Biochemist: The target is an SMI1/KNR4 family protein from Flavobacteriales.

Target sequence: MLSFTKDDREALHQAGITAELHPAQPHLMSLDEVLQNKFALLNDYPQMGFYFIRFPDELVSMQLEGEHFQCFGKCCYGYFALNTKGNVCLLCTNNDYTDAPVVWVNHSLDEFIKSYSWLLSGVFQLKGSDTSTQEKLFAVLDKVAQQITEAIRELNPELLEEGSLWSQFIYMIEDGWFSTAYHEIFYIREGRRSL

Starting minibinder sequence: GLDLKTATADEVKEALEKYMEEKKDVLNSQLKNSTIDPEEAKNAIVFRLRRAYKKFGSINDIYKKIDEVLEIIPSMTMTKLRKYLRENV

In silico complex, binder last:
């Protein structure tokens, strides 16, 4: 769960994004219910916020250069928000991924949820897989990345264009960011979370 | 030493981790003003090269590639470094 902290407010300010907390919108609250249930396991990675999308406790309006957005999530690159056309955008607060201040992500929130659900399905599959050797690890990473790629291509092939956020996330699967064996390099394992 | 034609990915991993430890001061120096965590950079470099090691003629060719990465790493972010490795290894 994401509460908007001092660090979030500072990052938004540095990026020129104005943010206001509002009473929940019924449409977005319905989304929050679904996302919270599907993403509960990902709360085990709070220190690795860049790797998983976190959702605010409240609906948040944002403005950037006169455009209006409704924030529904956060990753390490910035904030996910709906524009007035209902497209999902990423409002970037750093240049880690791209120099663009705003990136188009999905045509709709429903498309985003389906895309992210496929990504999470792959992460859960990696956690349940045999990664006892490097060869087994590489094979399962490739298999999962391929499965996610095919699922997203069937959903909307535009999501796989070079430089897209979903292509970036799929390559993170291939690089082992979410696997149990690779996990001890990037985030806290069970019994070692204070590391 | 290590013969890439017969080496396993685990054996290559061990060799690359040893080389990266020998280069630890160089890596830390190159990243002193960077947002990149040195341990994360080391792990990304080792991961990508041990995965692609059969593309190289010898272990020394892999060490040369590591040295090339270490020279350009100060200008990168972690995401851009990972992308560079994916595209150039």
């Amino acid at each position: 769960m994401l509460s908007f902290t001092k660090d979030d407010r500072e990052a938004l300010h540095q990026a020129g994004i104005t943010a206001e907390l509002h009473p929940a919108q019924p449409h977005l609250m319905s989304l929050d219910e679904v996302l919270q249930n599907k993403f509960a396991l990902l709360n085990d990675y709070p220190q690795m916020g860049f790797y998983f999308i976190r959702f605010p406790d409240e609906l948040v309006s944002m403005q950037l250069e006169g455009e209006h957005f409704q924030c529904f999530g956060k990753c390490c690159y910035g904030y996910f928000a709906l524009n007035t056309k209902g497209n999902v955008c990423l409002l970037c607060t750093n240049n880690d991924y791209t120099d663009a201040p705003v990136v188009w992500v999905n045509h709709s929130l429903d498309e985003f949820i389906k895309s992210y659900s496929w990504l999470l399905s792959g992460v859960f599959q990696l956690k349940g897989s045999d990664t006892s050797t490097q060869e087994k690890l590489f094979a399962v990473l490739d298999k999962v990345a391929q499965q996610i790629t095919e699922a997203i291509r069937e959903l909307n092939p535009e999501l796989l264009e070079e430089g897209s956020l979903w292509s970036q996330f799929i390559y993170m699967i291939e690089d082992g960011w979410f696997s149990t064996a690779y996990h001890e390099i990037f985030y806290i394992r069970e019994g070692r979370r204070s590391l | 030493g290590l013969d890439l034609k017969t080496a396993t990915a685990d054996e290559v991993k061990e060799a690359l981790e040893k080389y990266m430890e020998e280069k630890k001061d160089v890596l830390n120096s190159q990243l002193k003003n960077s947002t990149i965590d040195p341990e994360e950079a080391k792990n990304a470099i080792v991961f990508r090269l041990r995965r692609a090691y059969k593309k190289f003629g010898s272990i020394n060719d892999i060490y040369k590639k590591i040295d090339e990465v270490l020279e350009i790493i100060p200008s990168m972010t972690m995401t851009k470094l990972r992308k560079y490795l994916r595209e150039n290894v």

Structural biologist: All structures and changes in binding here are computed, not measured.

Biochemist: What does R51K do in the binder's helix 2?

Structural biologist: Arg51 lies against target Phe138, forms a salt bridge with Asp142 and hydrogen-bonds to the Glu174 backbone. The mutation is predicted to leave binding about the same. Lysine reproduces all these contacts, so either long, positive side chain seems to serve. The starting design remains the current lead.

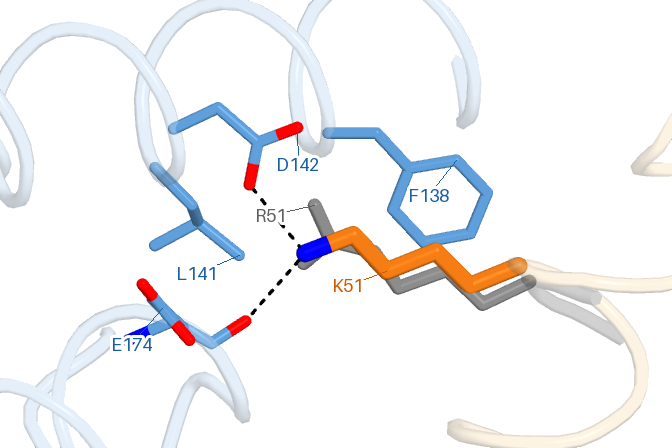
R51K is shown with the old side chain in gray, the new one in orange, and target Phe138, Leu141, Asp142 and Glu174 in blue. Here and below, any dashes link polar atoms that lie close in one sampled model; the text goes by what most predictions agree on, which may be fewer bonds.

Biochemist: How about R82Y, in helix 4?

Structural biologist: Arg82 rests against target Trp177. Tyrosine is predicted to weaken binding and is not kept. The variant cannot be placed reliably on the target, so its contacts offer no explanation.

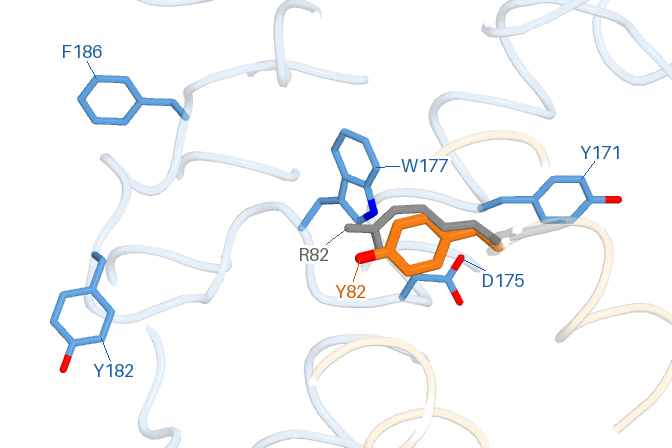
R82Y is shown with target Tyr171, Asp175 and Trp177.

Biochemist: And A44L, in helix 2?

Structural biologist: Ala44 has no consistent contact with the target, and predicted binding hardly changes. Leucine reaches target Asp175, while binder Arg82 shifts from target Trp177 to Met172 and Asp175, and binder Lys80 loses a hydrogen bond. The gains and losses may cancel. Alanine stays.

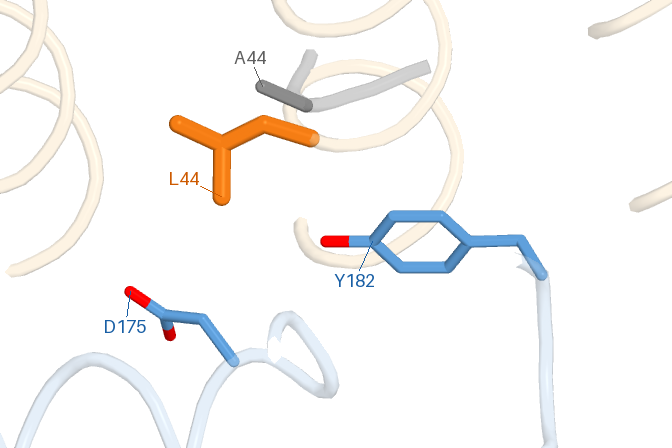
A44L is shown with target Asp175 and Tyr182.

Biochemist: What happens with K80Q in helix 4?

Structural biologist: Lys80 hydrogen-bonds to the backbone of target Asn95 and pairs with Asp99. Glutamine is predicted to weaken binding greatly, so lysine stays. No dependable bound arrangement emerges, but losing a positive charge beside this acidic stretch is a plausible cause.

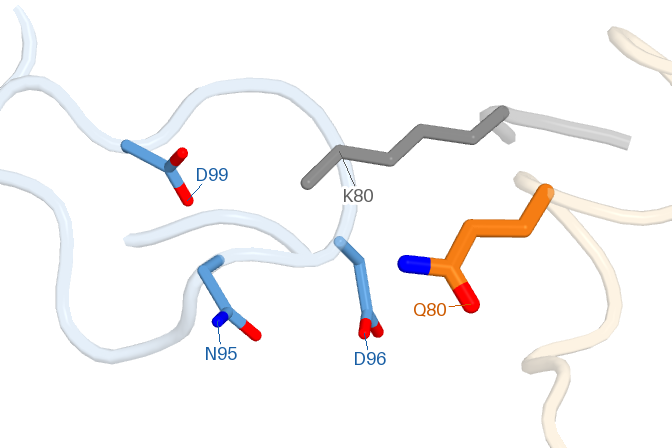
K80Q is shown with target Asn95, Asp96 and Asp99.

Biochemist: What about F47T in helix 2?

Structural biologist: Phe47 nestles against target Phe138, Leu141 and Asp175. This mutation is predicted to weaken binding severely and is dropped. Where threonine would sit is uncertain, but it is probably too small and polar to cover the hydrophobic patch as the ring does.

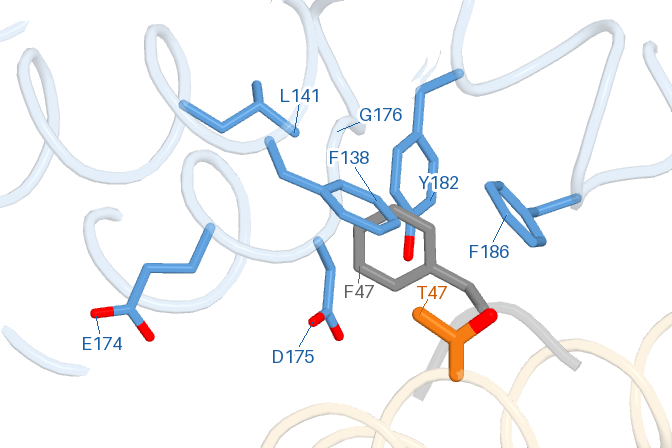
F47T is shown with target Phe138, Leu141 and Asp175.

Biochemist: How does K80E fare?

Structural biologist: It reverses the charge of the lysine that meets target Asn95 and Asp99. Predicted binding weakens sharply, and the lead is unchanged. The geometry is unresolved. Glutamate could repel target Asp96 and Asp99, although the glutamine variant suggests that losing lysine is costly even without repulsion.

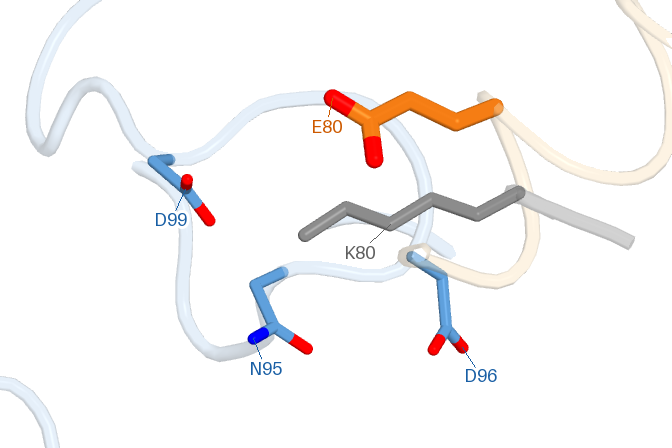
K80E is shown with target Asn95, Asp96 and Asp99.

Biochemist: And T77N, in the loop before helix 4?

Structural biologist: Thr77 sits against target Asp96, hydrogen-bonding to both its side chain and its backbone. Asparagine is predicted to weaken binding, so threonine stays. There is no trustworthy model of the new contacts, but asparagine may hold its polar groups at the wrong distance for those bonds.

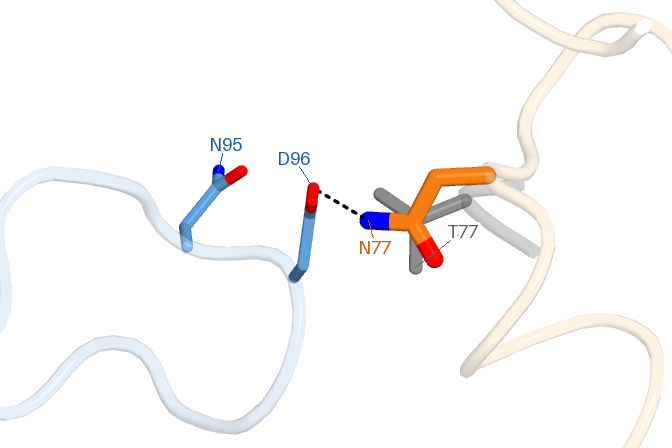
T77N is shown with target Asn95 and Asp96.

Biochemist: What does R50T do in helix 2?

Structural biologist: Arg50 hydrogen-bonds to target Gln134 and leans on Phe138. Threonine is predicted to strengthen binding greatly, and this variant becomes the current lead. Thr50 only grazes those residues, but the binder's helix 1 gains contacts: Asp10 meets target Thr133 and bonds to the Gln134 backbone, and binder Lys13 also touches Gln134. Removing the long arginine may let helix 1 settle against the target.

Meanwhile, binder Thr77 loses its bond to the target Asp96 backbone, and binder Lys80 lets go of target Asn95 and Asp99. Those lysine contacts therefore seem dispensable in this background.

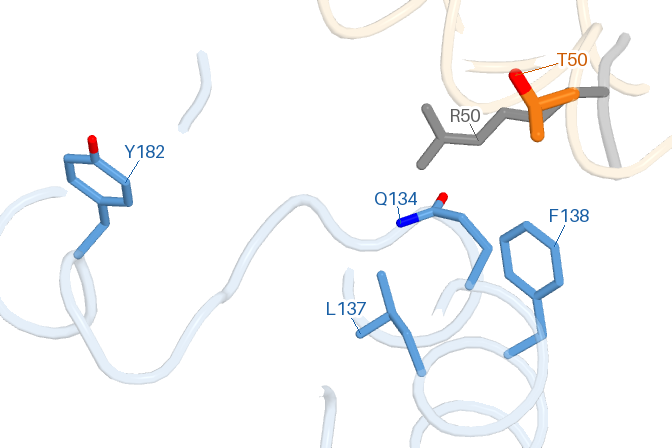
R50T is shown with target Gln134, Leu137 and Phe138.

Biochemist: With Thr50 in place, what does R51K do?

Structural biologist: Arg51 still engages target Phe138, Asp142 and the Glu174 backbone. Predicted binding again holds steady, and arginine stays. Lysine keeps the packing and the salt bridge but loses the backbone bond, which suggests that this bond adds little or is offset by contacts gained elsewhere.

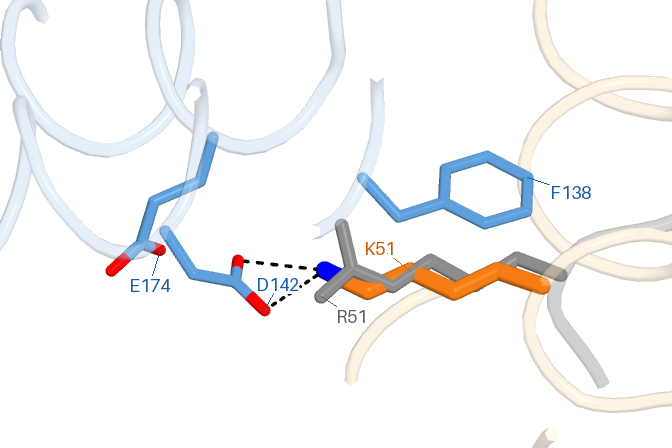
R51K is shown with target Phe138, Asp142 and Glu174.

Biochemist: How about T79Q in helix 4?

Structural biologist: Thr79 hydrogen-bonds to target loop residues Tyr77 and Asp96, using its own backbone as well for Asp96. No appreciable change in binding is predicted. Glutamine keeps the Tyr77 bond and lies against target Tyr77, Asp96 and Trp177, so extra packing may make up for the lost Asp96 bonds. The lead keeps threonine.

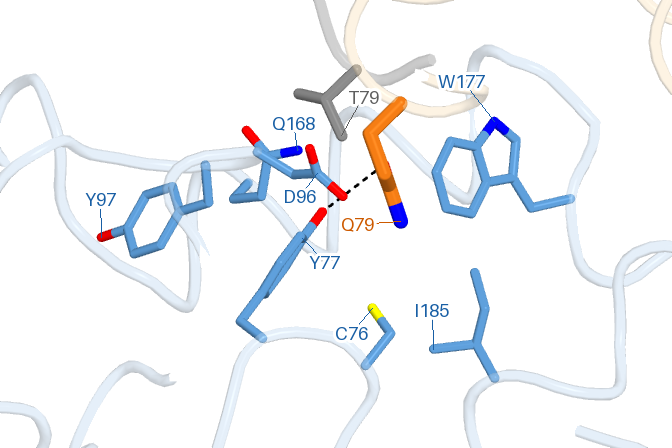
T79Q is shown with target Tyr77, Asp96 and Trp177.

Biochemist: And R86I, farther along that helix?

Structural biologist: Arg86 rests on target Tyr171 and forms salt bridges with Glu174 and Asp175. The mutation is predicted to weaken binding and is set aside. Isoleucine touches Tyr171 and Asp175 but cannot pair with a carboxylate, so this acidic part of the target helix probably favors a positive charge.

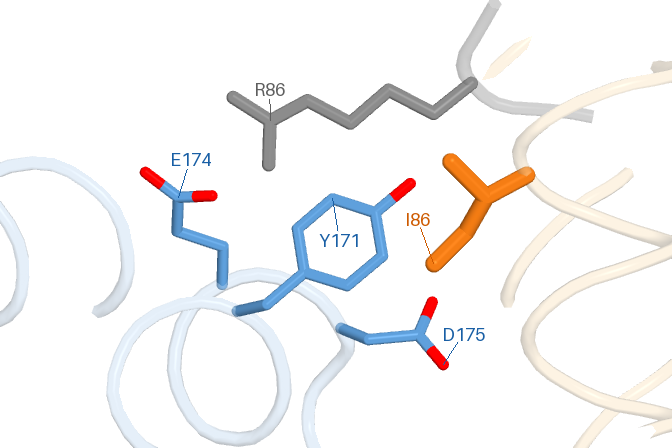
R86I is shown with target Tyr171, Glu174 and Asp175.

Biochemist: What about D10I in helix 1?

Structural biologist: Asp10 contacts target Thr133 and Gln134 and hydrogen-bonds to the Gln134 backbone. With isoleucine, binding is predicted to weaken greatly, so aspartate stays. Ile10 finds no lasting contact, and binder Lys13 also loses its hold on Gln134. Because Gln134 begins a target helix, where backbone NH groups are typically exposed, the site likely wants a hydrogen-bond acceptor, which isoleucine's side chain lacks.

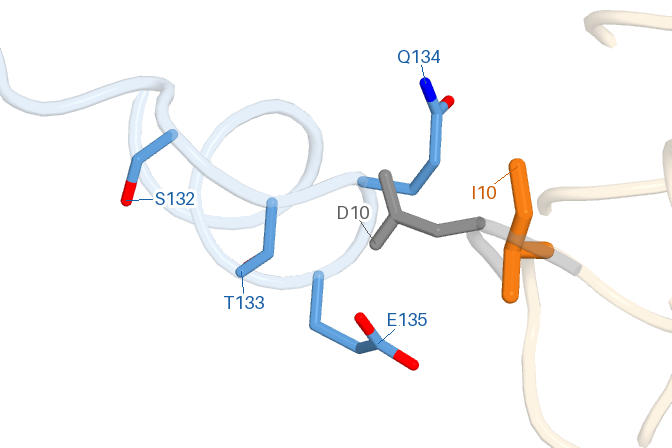
D10I is shown with target Thr133, Gln134 and Glu135.

Biochemist: What is the effect of E40S in helix 2?

Structural biologist: Glu40 has no stable partner on the target. Binding is predicted to be essentially unchanged, and the lead stays as it is. Serine merely brushes target Glu184, consistent with a position at the fringe of the interface.

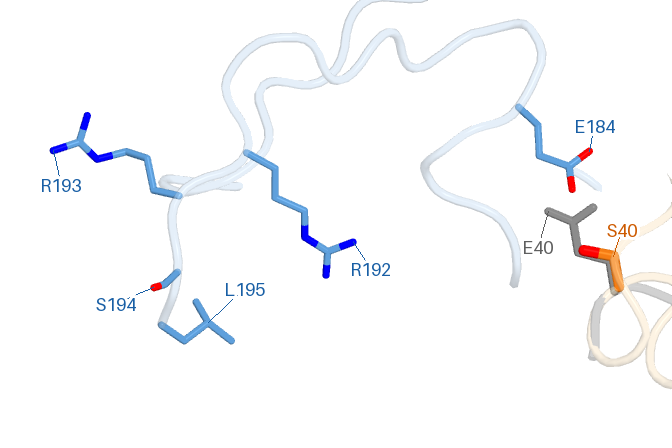
E40S is shown with target Glu184, Arg192 and Arg193.

Biochemist: And A9I, in helix 1?

Structural biologist: Ala9 sits against target Gln134. Isoleucine is predicted to weaken binding and is not carried forward. It touches both Gln134 and Glu135, so the contacts alone do not explain the loss. Its bulk might hinder the approach of helix 1.

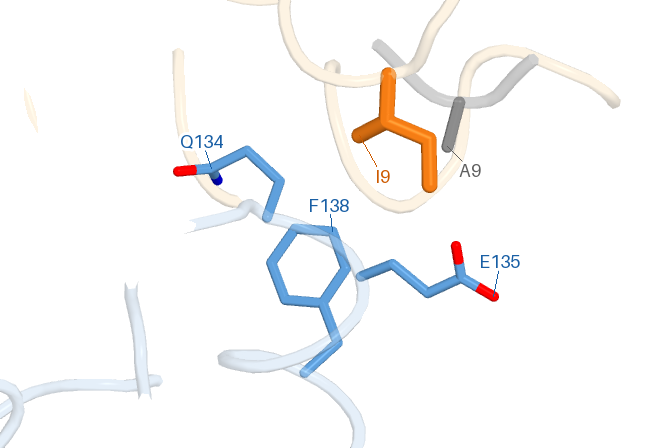
A9I is shown with target Gln134, Glu135 and Phe138.

Biochemist: What happens with R82F in helix 4?

Structural biologist: In the current lead, Arg82 lies against target Trp177 and hydrogen-bonds to the Asp175 backbone. Phenylalanine is predicted to strengthen binding, so the lead now carries R50T+R82F. The ring contacts both Asp175 and Trp177. Binder Thr77 regains its bond to the target Asp96 backbone, while binder Arg51 loses its bond to the target Glu174 backbone.

A nonpolar ring plausibly suits the tryptophan, but aromatic character cannot be the whole explanation, since tyrosine weakens predicted binding. Its hydroxyl may fit poorly, or the difference may lie in R50T, which the tyrosine variant lacks.

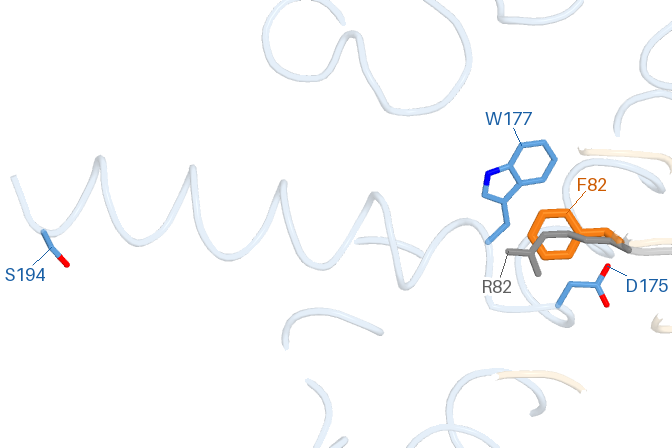
R82F is shown with target Asp175, Trp177 and Ser194.

Biochemist: How does D10N compare with that lead?

Structural biologist: Asp10 still touches target Thr133 and Gln134 and bonds to the Gln134 backbone. Asparagine is predicted to make little difference to binding, and aspartate is retained. Asn10 loses the packing but keeps the hydrogen bond. Taken with the isoleucine variant, this suggests that the bond matters more than the negative charge.

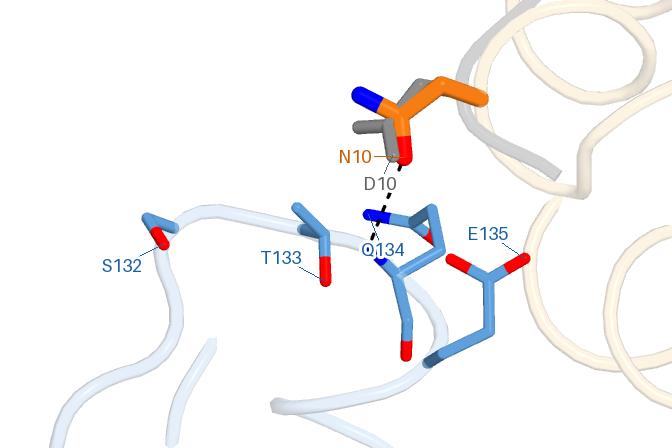
D10N is shown with target Thr133, Gln134 and Glu135.

Biochemist: What about R48M in helix 2?

Structural biologist: Arg48 forms a salt bridge with target Asp175. Predicted binding stays about level, so the mutation is not adopted. Methionine lies against Asp175, while binder Arg51 takes up a salt bridge to it and regains the bond to the target Glu174 backbone. The neighboring arginine may thus cover for the missing charge.

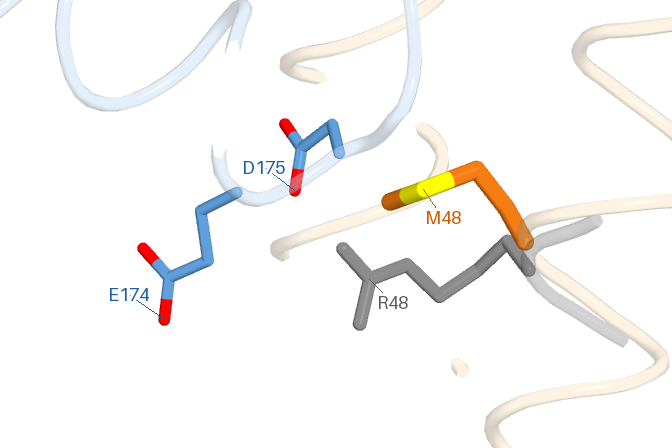
R48M is shown with target Glu174 and Asp175.

Biochemist: Which design ranks best overall?

Structural biologist: The R50T+R82F variant does. Together these mutations are predicted to strengthen binding greatly over the start, with R50T the larger step, and the interface is modelled with confidence.

Its sequence is: GLDLKTATADEVKEALEKYMEEKKDVLNSQLKNSTIDPEEAKNAIVFRLTRAYKKFGSINDIYKKIDEVLEIIPSMTMTKLFKYLRENV

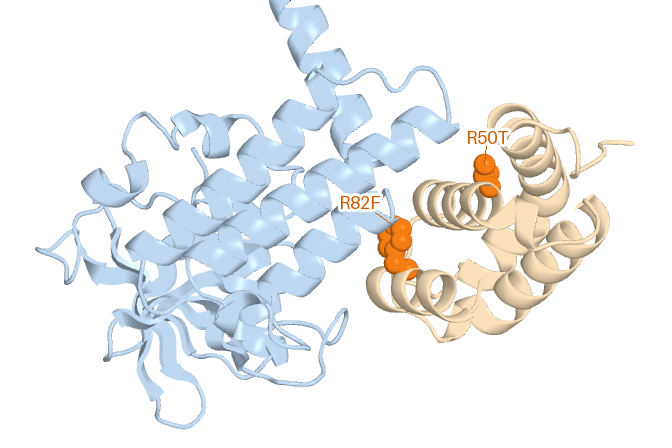
The whole complex is shown with the target in pale blue, the binder in pale orange and the side chains changed by R50T+R82F as orange spheres.

Biochemist: So what does this target want from a binder?

Structural biologist: The predictions favor nonpolar rings at two binder positions, with Phe47 on target Phe138 and Leu141, and Phe82 on target Trp177. Around them they favor positive side chains: arginine or lysine at binder position 51 for target Asp142, and arginine at 86 for target Tyr171 and Asp175. The charge at 48 appears replaceable.

They also favor well-placed hydrogen bonds, from aspartate or asparagine at binder position 10 to the target Gln134 backbone, from threonine at 77 to target Asp96, and from threonine or glutamine at 79 to target Tyr77. Near target Gln134, smaller side chains do better, with threonine preferred to arginine at binder position 50 and alanine to isoleucine at 9.

In the binder, the predictions argue against a small polar residue at 47, isoleucine at 10 or 86, asparagine at 77 and, at least in the starting background, tyrosine at 82 or glutamine or glutamate in place of Lys80.